User: How can a binder cover a patch where greasy aromatic rings lie among charged side chains? My target is a pyridoxamine 5'-phosphate oxidase N-terminal domain-containing protein.

Target: MKDHVHKSGEKRHWRILNELPQDVLEAWCKPEKAINPVAIVATVDSDGYPRTAPFGSFRVVTPRLLRLISFRHHDTYKNLSRDGRVMVALVSPPDIAVSIRGHARIVREKMHTDERYAVVDIDVEEVKNDMVRTVAIESAITISAWEEFREWFNASLSEVEEM

Starting minibinder: GAKMTRKEIIEYASLLMIAFYFLYHGHATAEQLRKLLKDMRANYEKTKKTASKERREKFLKVIKMVEEKLKEVEEEEKRRQ

This is the structural model for those sequences.
């Protein structure tokens, strides 16, 4: 018996939207200071090839505005500084798999918590539903911070959430 | 006090995160590594009487790793000039 059937059993049939739909918002509007679930962000390398990186700092600010923390010497930051085109992959159980086309802007070049890190906003241009109907997603990328890094995460995420 | 302040704990964590990035994941210039070492040494001196033995030993180990990486990068940059 399938006792755990819920709203996701009412299948979504949209293909392309210009903002995050409600079910994605509900899944990805994270609790305060949460680093899970982790989003994957793709940027454009200097030779035009795609590069990806995971971001636990990812936040949904509005259905059309995303936010993350980036190390200022990271390949992702360098790429965004040169070319603001991004794709964000959001994958979460049981049935969320979306790709988000957007444009990145550096909105705080040096964080108050740690000047080596910046705050990046992504303006959402397109959301595509990549979820196939033949499977369920069992798990998403989840991480835990080692104890000695927990305060850095708490402080930096608080700064972003208070913006 | 007898303990690291919140600001010192955050800085300690930040310096380790950056060091791990330069050691294992990304390219770093000699200039970037020198700045990192300067900041790590300053933090170590400021906190050595308040930081736990475990934190001090980890920090010194990572400083040594960054010093060795710096030597490698300096030689590479010298050859490219």
């Amino acid at each position: 018996m399938k006792d755990h059937v819920h709203k996701s059993g009412e299948k979504r049939h949209w293909r392309i939207l210009n903002e995050l739909p409600q079910d994605v918002l509900e899944a990805w509007c994270k609790p305060e200071k949460a680093i899970n679930p982790v989003a994957i962000v793709a940027t454009v390398d200097s030779d035009g090839y795609p590069r990806t990186a995971p971001f636990g700092s990812f936040r949904v600010v509005t259905p059309r505005l995303l936010r993350l923390i980036s190390f200022r010497h990271h390949d992702t930051y360098k790429n965004l500084s040169r070319d603001g085109r991004v794709m964000v992959a959001l994958v979460s159980p049981p049935d969320i798999a979306v790709s988000i086309r957007g444009h990145a802007r550096i909105v705080r070049e040096k964080m108050h918590t740690d000047e080596r890190y910046a705050v990046v906003d992504i303006d959402v241009e397109e959301v595509k539903n990549d979820m196939v109907r033949t499977v369920a997603i069992e798990s998403a990328i989840t991480i835990s911070a080692w104890e000695e890094f927990r305060e850095w995460f708490n402080a930096s995420l608080s700064e972003v959430e208070e913006m | 006090g007898a303990k690291m302040t919140r600001k010192e704990i955050i800085e300690y964590a930040s310096l380790l995160m950056i060091a791990f990035y330069f050691l294992y994941h990304g390219h770093a210039t000699a200039e970037q590594l020198r700045k990192l070492l300067k900041d790590m040494r300053a933090n170590y001196e400021k906190t050595k009487k308040t930081a736990s033995k475990e934190r001090r030993e980890k920090f010194l180990k990572v400083i040594k790793m960054v010093e060795e990486k710096l030597k490698e990068v300096e030689e590479e940059e010298k050859r490219r000039q």

Expert: It has to bury the rings while leaving the charges with water or polar partners. Every structure and outcome discussed here is a computed prediction about the interface, not a measurement.

User: Binder Leu15 grazes target Arg116, while Tyr21 lies against target Phe71 and His74 and hydrogen-bonds to Asp75's backbone. What does Leu15Trp/Tyr21Ala do?

Expert: It ranks far below the start. Trp15 leans on Arg116, Ala21 keeps only Phe71, and binder Glu11 and Asp39 lose their salt bridges to Arg116. Either swap could be responsible.

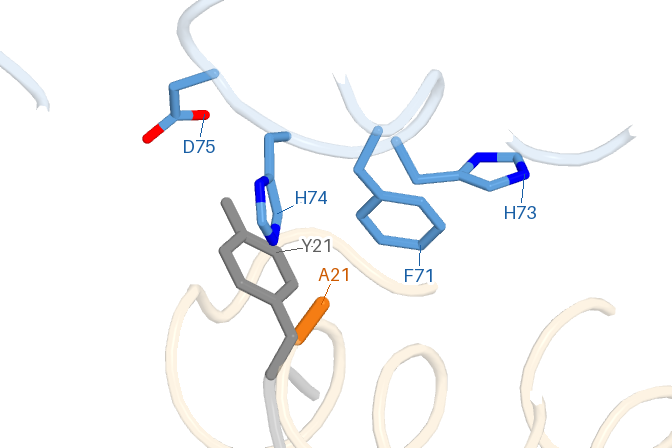
Tyr21Ala beside target Phe71, His73, His74 and Asp75, with the old side chain gray, the new orange and the target's residues blue. In every panel, a dashed line is a polar contact in that particular model; the description keeps to bonds found in a majority of the models.

User: Ser14 hydrogen-bonds to target Asp114 and Arg116. What about Ser14Pro/Leu15Thr?

Expert: The calculation strongly disfavors it and finds no reliable placement. Proline removes the hydroxyl and may distort the first helix.

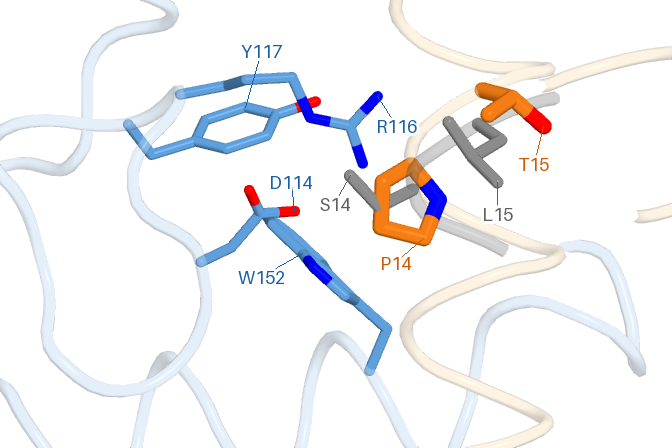
Ser14Pro/Leu15Thr near target Asp114, Arg116, Tyr117 and Trp152.

User: And Ile9Leu/Met17Phe? Ile9 touches target Glu151, and Met17 rests on target Phe149 and Trp152.

Expert: This is a much poorer predicted binder. Leu9 only brushes target Glu148, while Phe17 keeps both rings and adds target Phe153. Those contacts don't explain so large a drop.

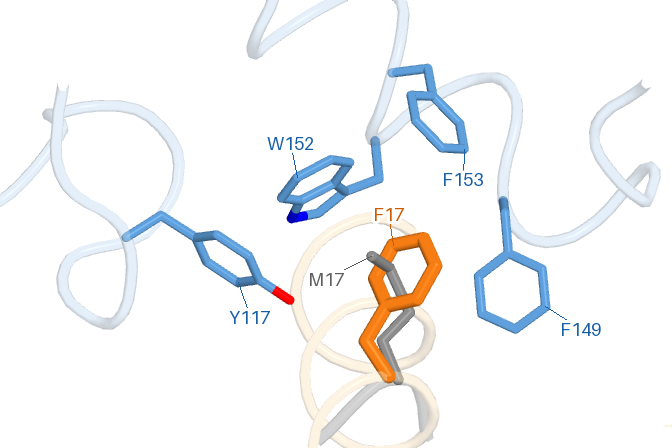
Met17Phe among target Tyr117, Phe149, Trp152 and Phe153.

User: Ile10 sits against target Glu151 and Trp152. How does Ile10Tyr/Tyr21His fare?

Expert: It scores far below the start, with no dependable bound structure. Tyrosine may crowd position 10, or histidine may fail to replace Tyr21's contacts.

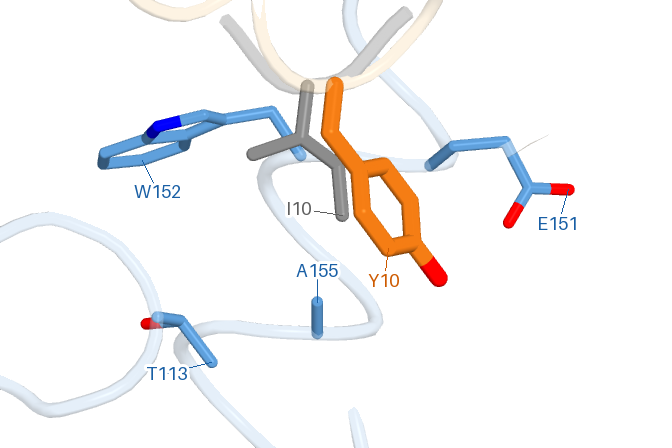
Ile10Tyr with target Thr113, Glu151, Trp152 and Ala155.

User: Glu11 pairs with target Arg116, and Ala13 touches target Phe149. What about Glu11Met/Ala13Ser?

Expert: It ranks lower. Ser13 contacts target Phe149 and Trp152 and bonds to Glu148's backbone, but Met11 has no lasting partner. Arg116 also loses its bond to binder Ser14 and has positive binder Lys35 nearby, so poorer surroundings for that arginine may outweigh the gains.

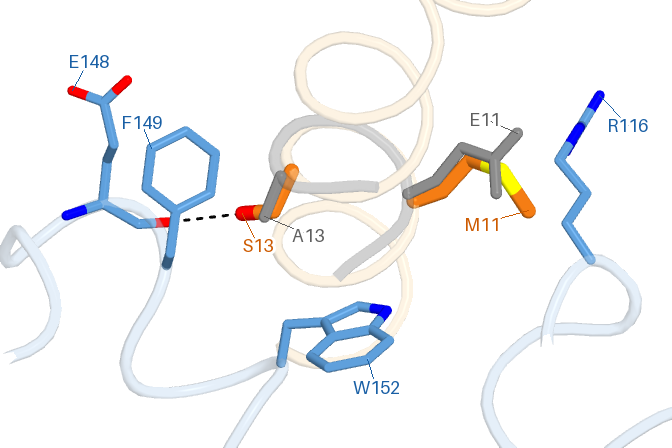
Glu11Met/Ala13Ser with target Arg116, Glu148, Phe149 and Trp152.

User: In the second helix, Gln32 hydrogen-bonds to target His73; in the third, Phe59 has no regular target contact. What does Gln32Asn/Phe59Leu do?

Expert: It ranks higher and becomes the current lead, so both swaps carry forward. Asn32 merely skims His73 and Leu59 stays off the target, leaving the gain unexplained by contacts.

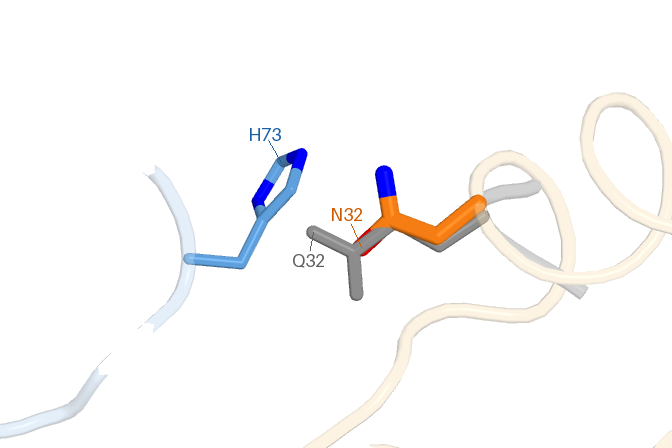
Gln32Asn beside target His73.

User: On that lead, Ala13Ser/Ser14Gln changes the residues facing target Phe149, Asp114 and Arg116. What happens?

Expert: It is predicted to impair binding severely, and its position on the target is uncertain. Ser13 allowed a defined complex earlier, casting suspicion on the longer glutamine without isolating it.

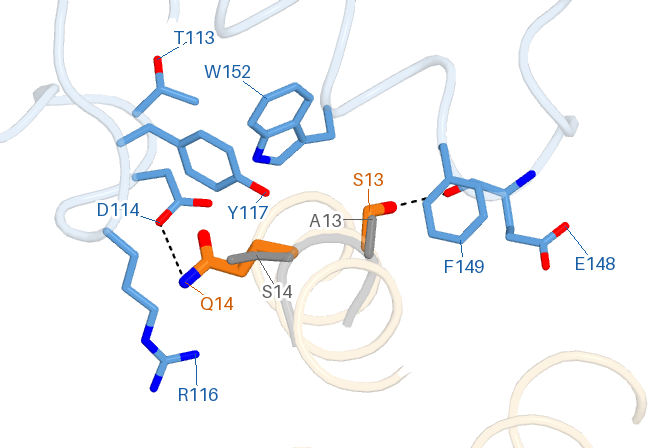
Ala13Ser/Ser14Gln near target Asp114, Arg116, Phe149 and Trp152.

User: Ser14Ala/Tyr21Met replaces the side chains that bond to target Asp114, Arg116 and Asp75. How does it compare?

Expert: It ranks far lower, without a trustworthy docked arrangement. Both hydroxyls disappear, which plausibly removes polar anchors.

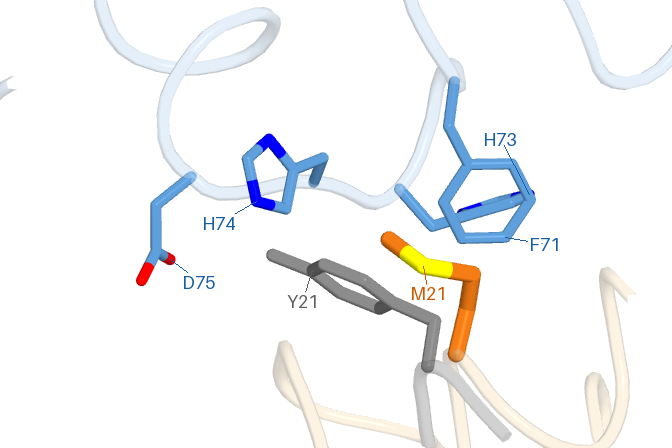
Tyr21Met with target Phe71, His73, His74 and Asp75.

User: Ile9 now just grazes target Glu151, Phe22 lies on target Phe71 and His73, and Asp39 pairs with target Arg116. What about Ile9Met/Phe22Tyr/Asp39Ile?

Expert: This variant is heavily disfavored by the calculation. Met9 settles against Glu151, but Tyr22 hardly reaches His73 and Ile39 hardly reaches Arg116. Both salt bridges to Arg116 vanish, and binder Tyr21 shifts its bond from target Asp75's backbone to His73's. The lost charge pairing may contribute.

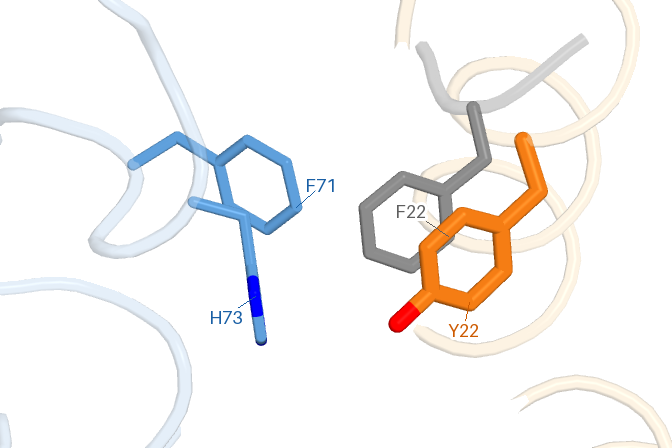
Phe22Tyr beside target Phe71 and His73.

User: And Ile10Thr/Glu11Tyr/Leu15Val? Ile10 currently contacts target Glu151, Trp152 and Ala155; the other two face target Arg116.

Expert: It scores far below the current lead and cannot be placed with confidence. Reduced nonpolar packing at position 10 is one possible cause.

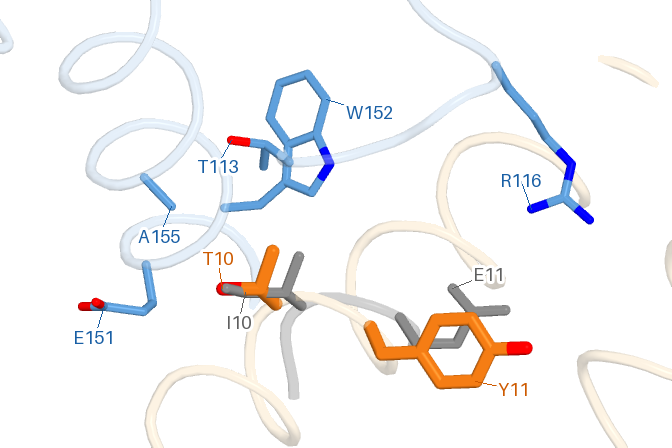
Ile10Thr/Glu11Tyr near target Arg116, Glu151, Trp152 and Ala155.

User: Lys58 forms a salt bridge with target Glu148. What if it changes along with Tyr21 and Asp39, in Tyr21Trp/Asp39Ser/Lys58Glu?

Expert: The result is a far poorer predicted binder, with no convincing complex. Two charge pairings are removed and tryptophan may be too bulky, but these effects can't be separated.

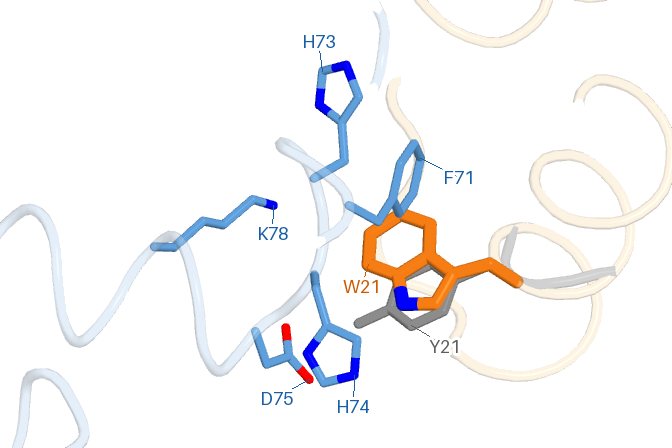
Tyr21Trp, overlaid on the earlier design's pose, with target Phe71, His73, His74, Asp75 and Lys78.

User: Leu15 still brushes target Arg116, and His25 has no consistent target partner. What does Leu15Asn/His25Arg do?

Expert: It is predicted to improve binding, and both swaps join the current lead. Asn15 hydrogen-bonds to Arg116, and Arg25 to target His74. Binder Ile9 and Ile18 gain packing against target Glu151 and Tyr117, respectively. Together these may more than repay the loss of Glu11's salt bridge.

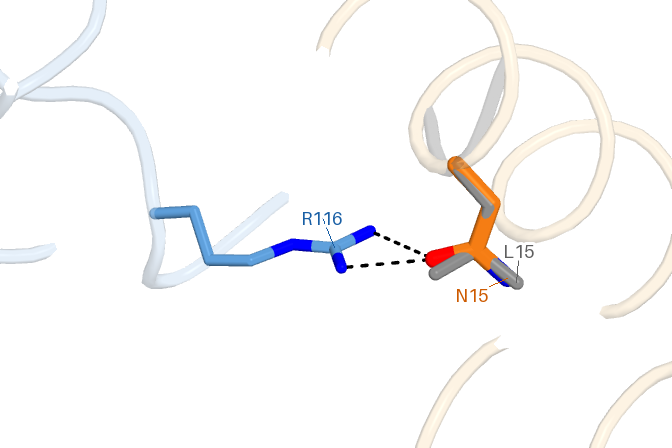
Leu15Asn beside target Arg116.

User: Tyr12 lightly touches target Glu148, and Phe22 covers target Phe71 and His73. How about Tyr12Glu/Phe22Asn?

Expert: It ranks much lower. Neither new residue holds a target contact, and binder Arg6 stops resting against target Glu151. Losing the ring at 22 is a plausible cause.

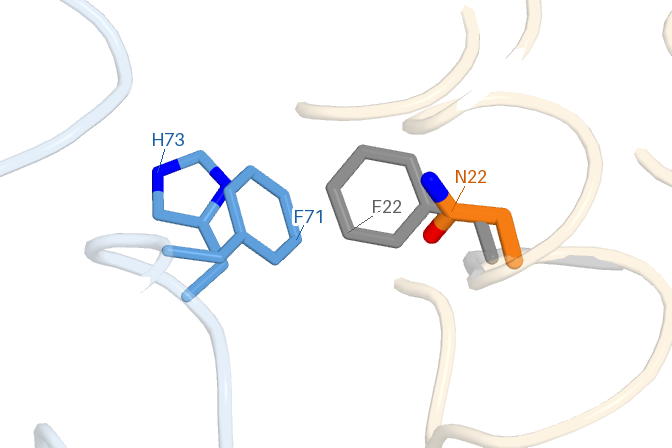
Phe22Asn with target Phe71 and His73.

User: Ile9 rests on target Glu151, while binder Glu75 makes no stable target contact. And Ile9Leu/Glu75Ala?

Expert: It scores about level, so the current lead stays. Leu9 keeps the Glu151 contact and Ala75 remains uninvolved. Leucine's tolerance here suggests that Met17Phe was the costlier half of Ile9Leu/Met17Phe, though the background differs.

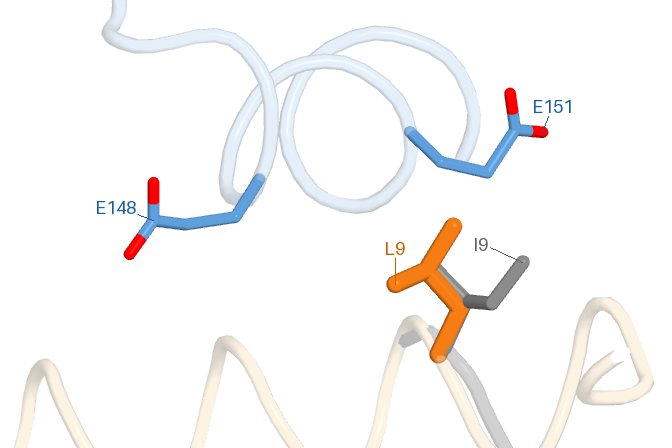
Ile9Leu near target Glu148 and Glu151.

User: Arg6 forms a salt bridge with target Glu151, while Ala13 and Phe22 meet the target's rings. What about Arg6Gly/Ala13Glu/Phe22Ile?

Expert: The calculation sharply disfavors it. Gly6 and Ile22 lose touch with the target. Glu13 contacts target Glu148, Phe149, Glu151 and Trp152, bonding to the backbone of the latter two. Binder Phe20 replaces Leu16 against Phe149, Ile10 leaves Glu151, and Tyr21 loses its bond to target Asp75. The new contacts apparently cannot offset the losses.

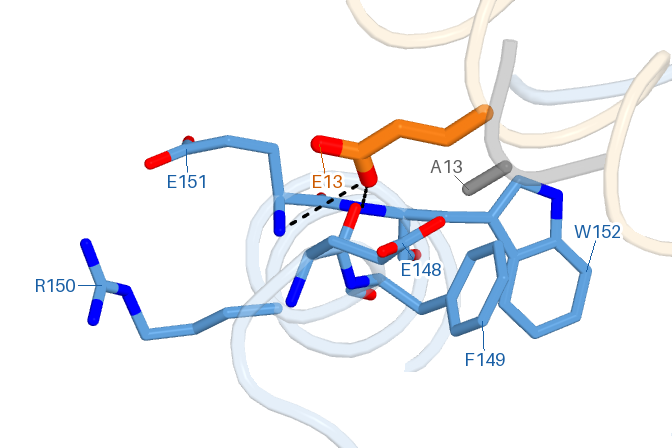
Ala13Glu among target Glu148, Phe149, Arg150, Glu151 and Trp152.

User: Ile18 contacts target Phe71, Arg116 and Tyr117, Phe20 skims target Phe149, and Lys64 has no persistent target partner. What does Ile18Ala/Phe20Asp/Lys64Ala do?

Expert: It scores above the current lead and replaces it. Ala18 keeps Phe71 and Arg116, while Asp20 and Ala64 stay off the target. Binder Ser14 adds a backbone hydrogen bond with Arg116, and Tyr21 now meets target His73 and bonds to its backbone, although Phe22 leaves Phe71 and Arg25 loses its His74 bond. A smaller residue at 18 may let the helix reseat, but no swap is isolated.

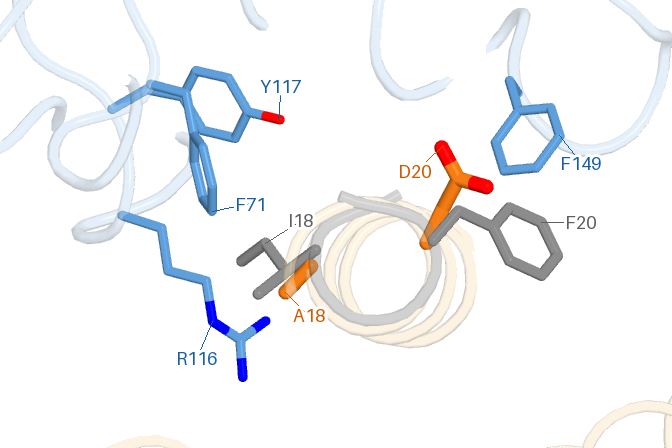
Ile18Ala/Phe20Asp with target Phe71, Arg116, Tyr117 and Phe149.

User: Which design ranks highest overall, and what does this target want?

Expert: The one carrying Leu15Asn/Ile18Ala/Phe20Asp/His25Arg/Gln32Asn/Phe59Leu/Lys64Ala, which ranks far above the start and has a confidently predicted interface.

Final design: GAKMTRKEIIEYASNLMAADYFLYRGHATAENLRKLLKDMRANYEKTKKTASKERREKLLKVIAMVEEKLKEVEEEEKRRQ

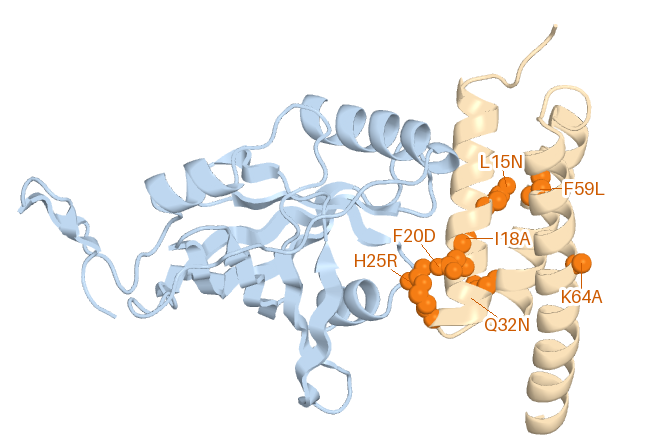
The final complex, with the target pale blue, the binder pale orange and side chains that differ from the start as orange spheres.

The predictions favor an interface carried by the binder's first helix. Nonpolar Ile9, Ile10, Ala13, Leu16 and Met17 cover the target helix around Phe149, Glu151 and Trp152, with leucine tolerated at 9. Aromatic Tyr21 and Phe22, beside a small Ala18, meet the target stretch from Phe71 to Asp75, where tyrosine also bonds to the backbone.

They also favor polar partners for the target's charges: binder Ser14, Asn15 and acidic Asp39 around target Arg116, and basic Arg6 and Lys58 opposite target Glu151 and Glu148.

Variants that replace binder Ile10, Ala13, Ser14, Met17, Tyr21, Phe22 or Asp39 all rank lower, so the predictions argue against removing those hydroxyls, rings and charge pairings or resizing the packed side chains. Because every variant combines swaps, each single-position preference remains an inference.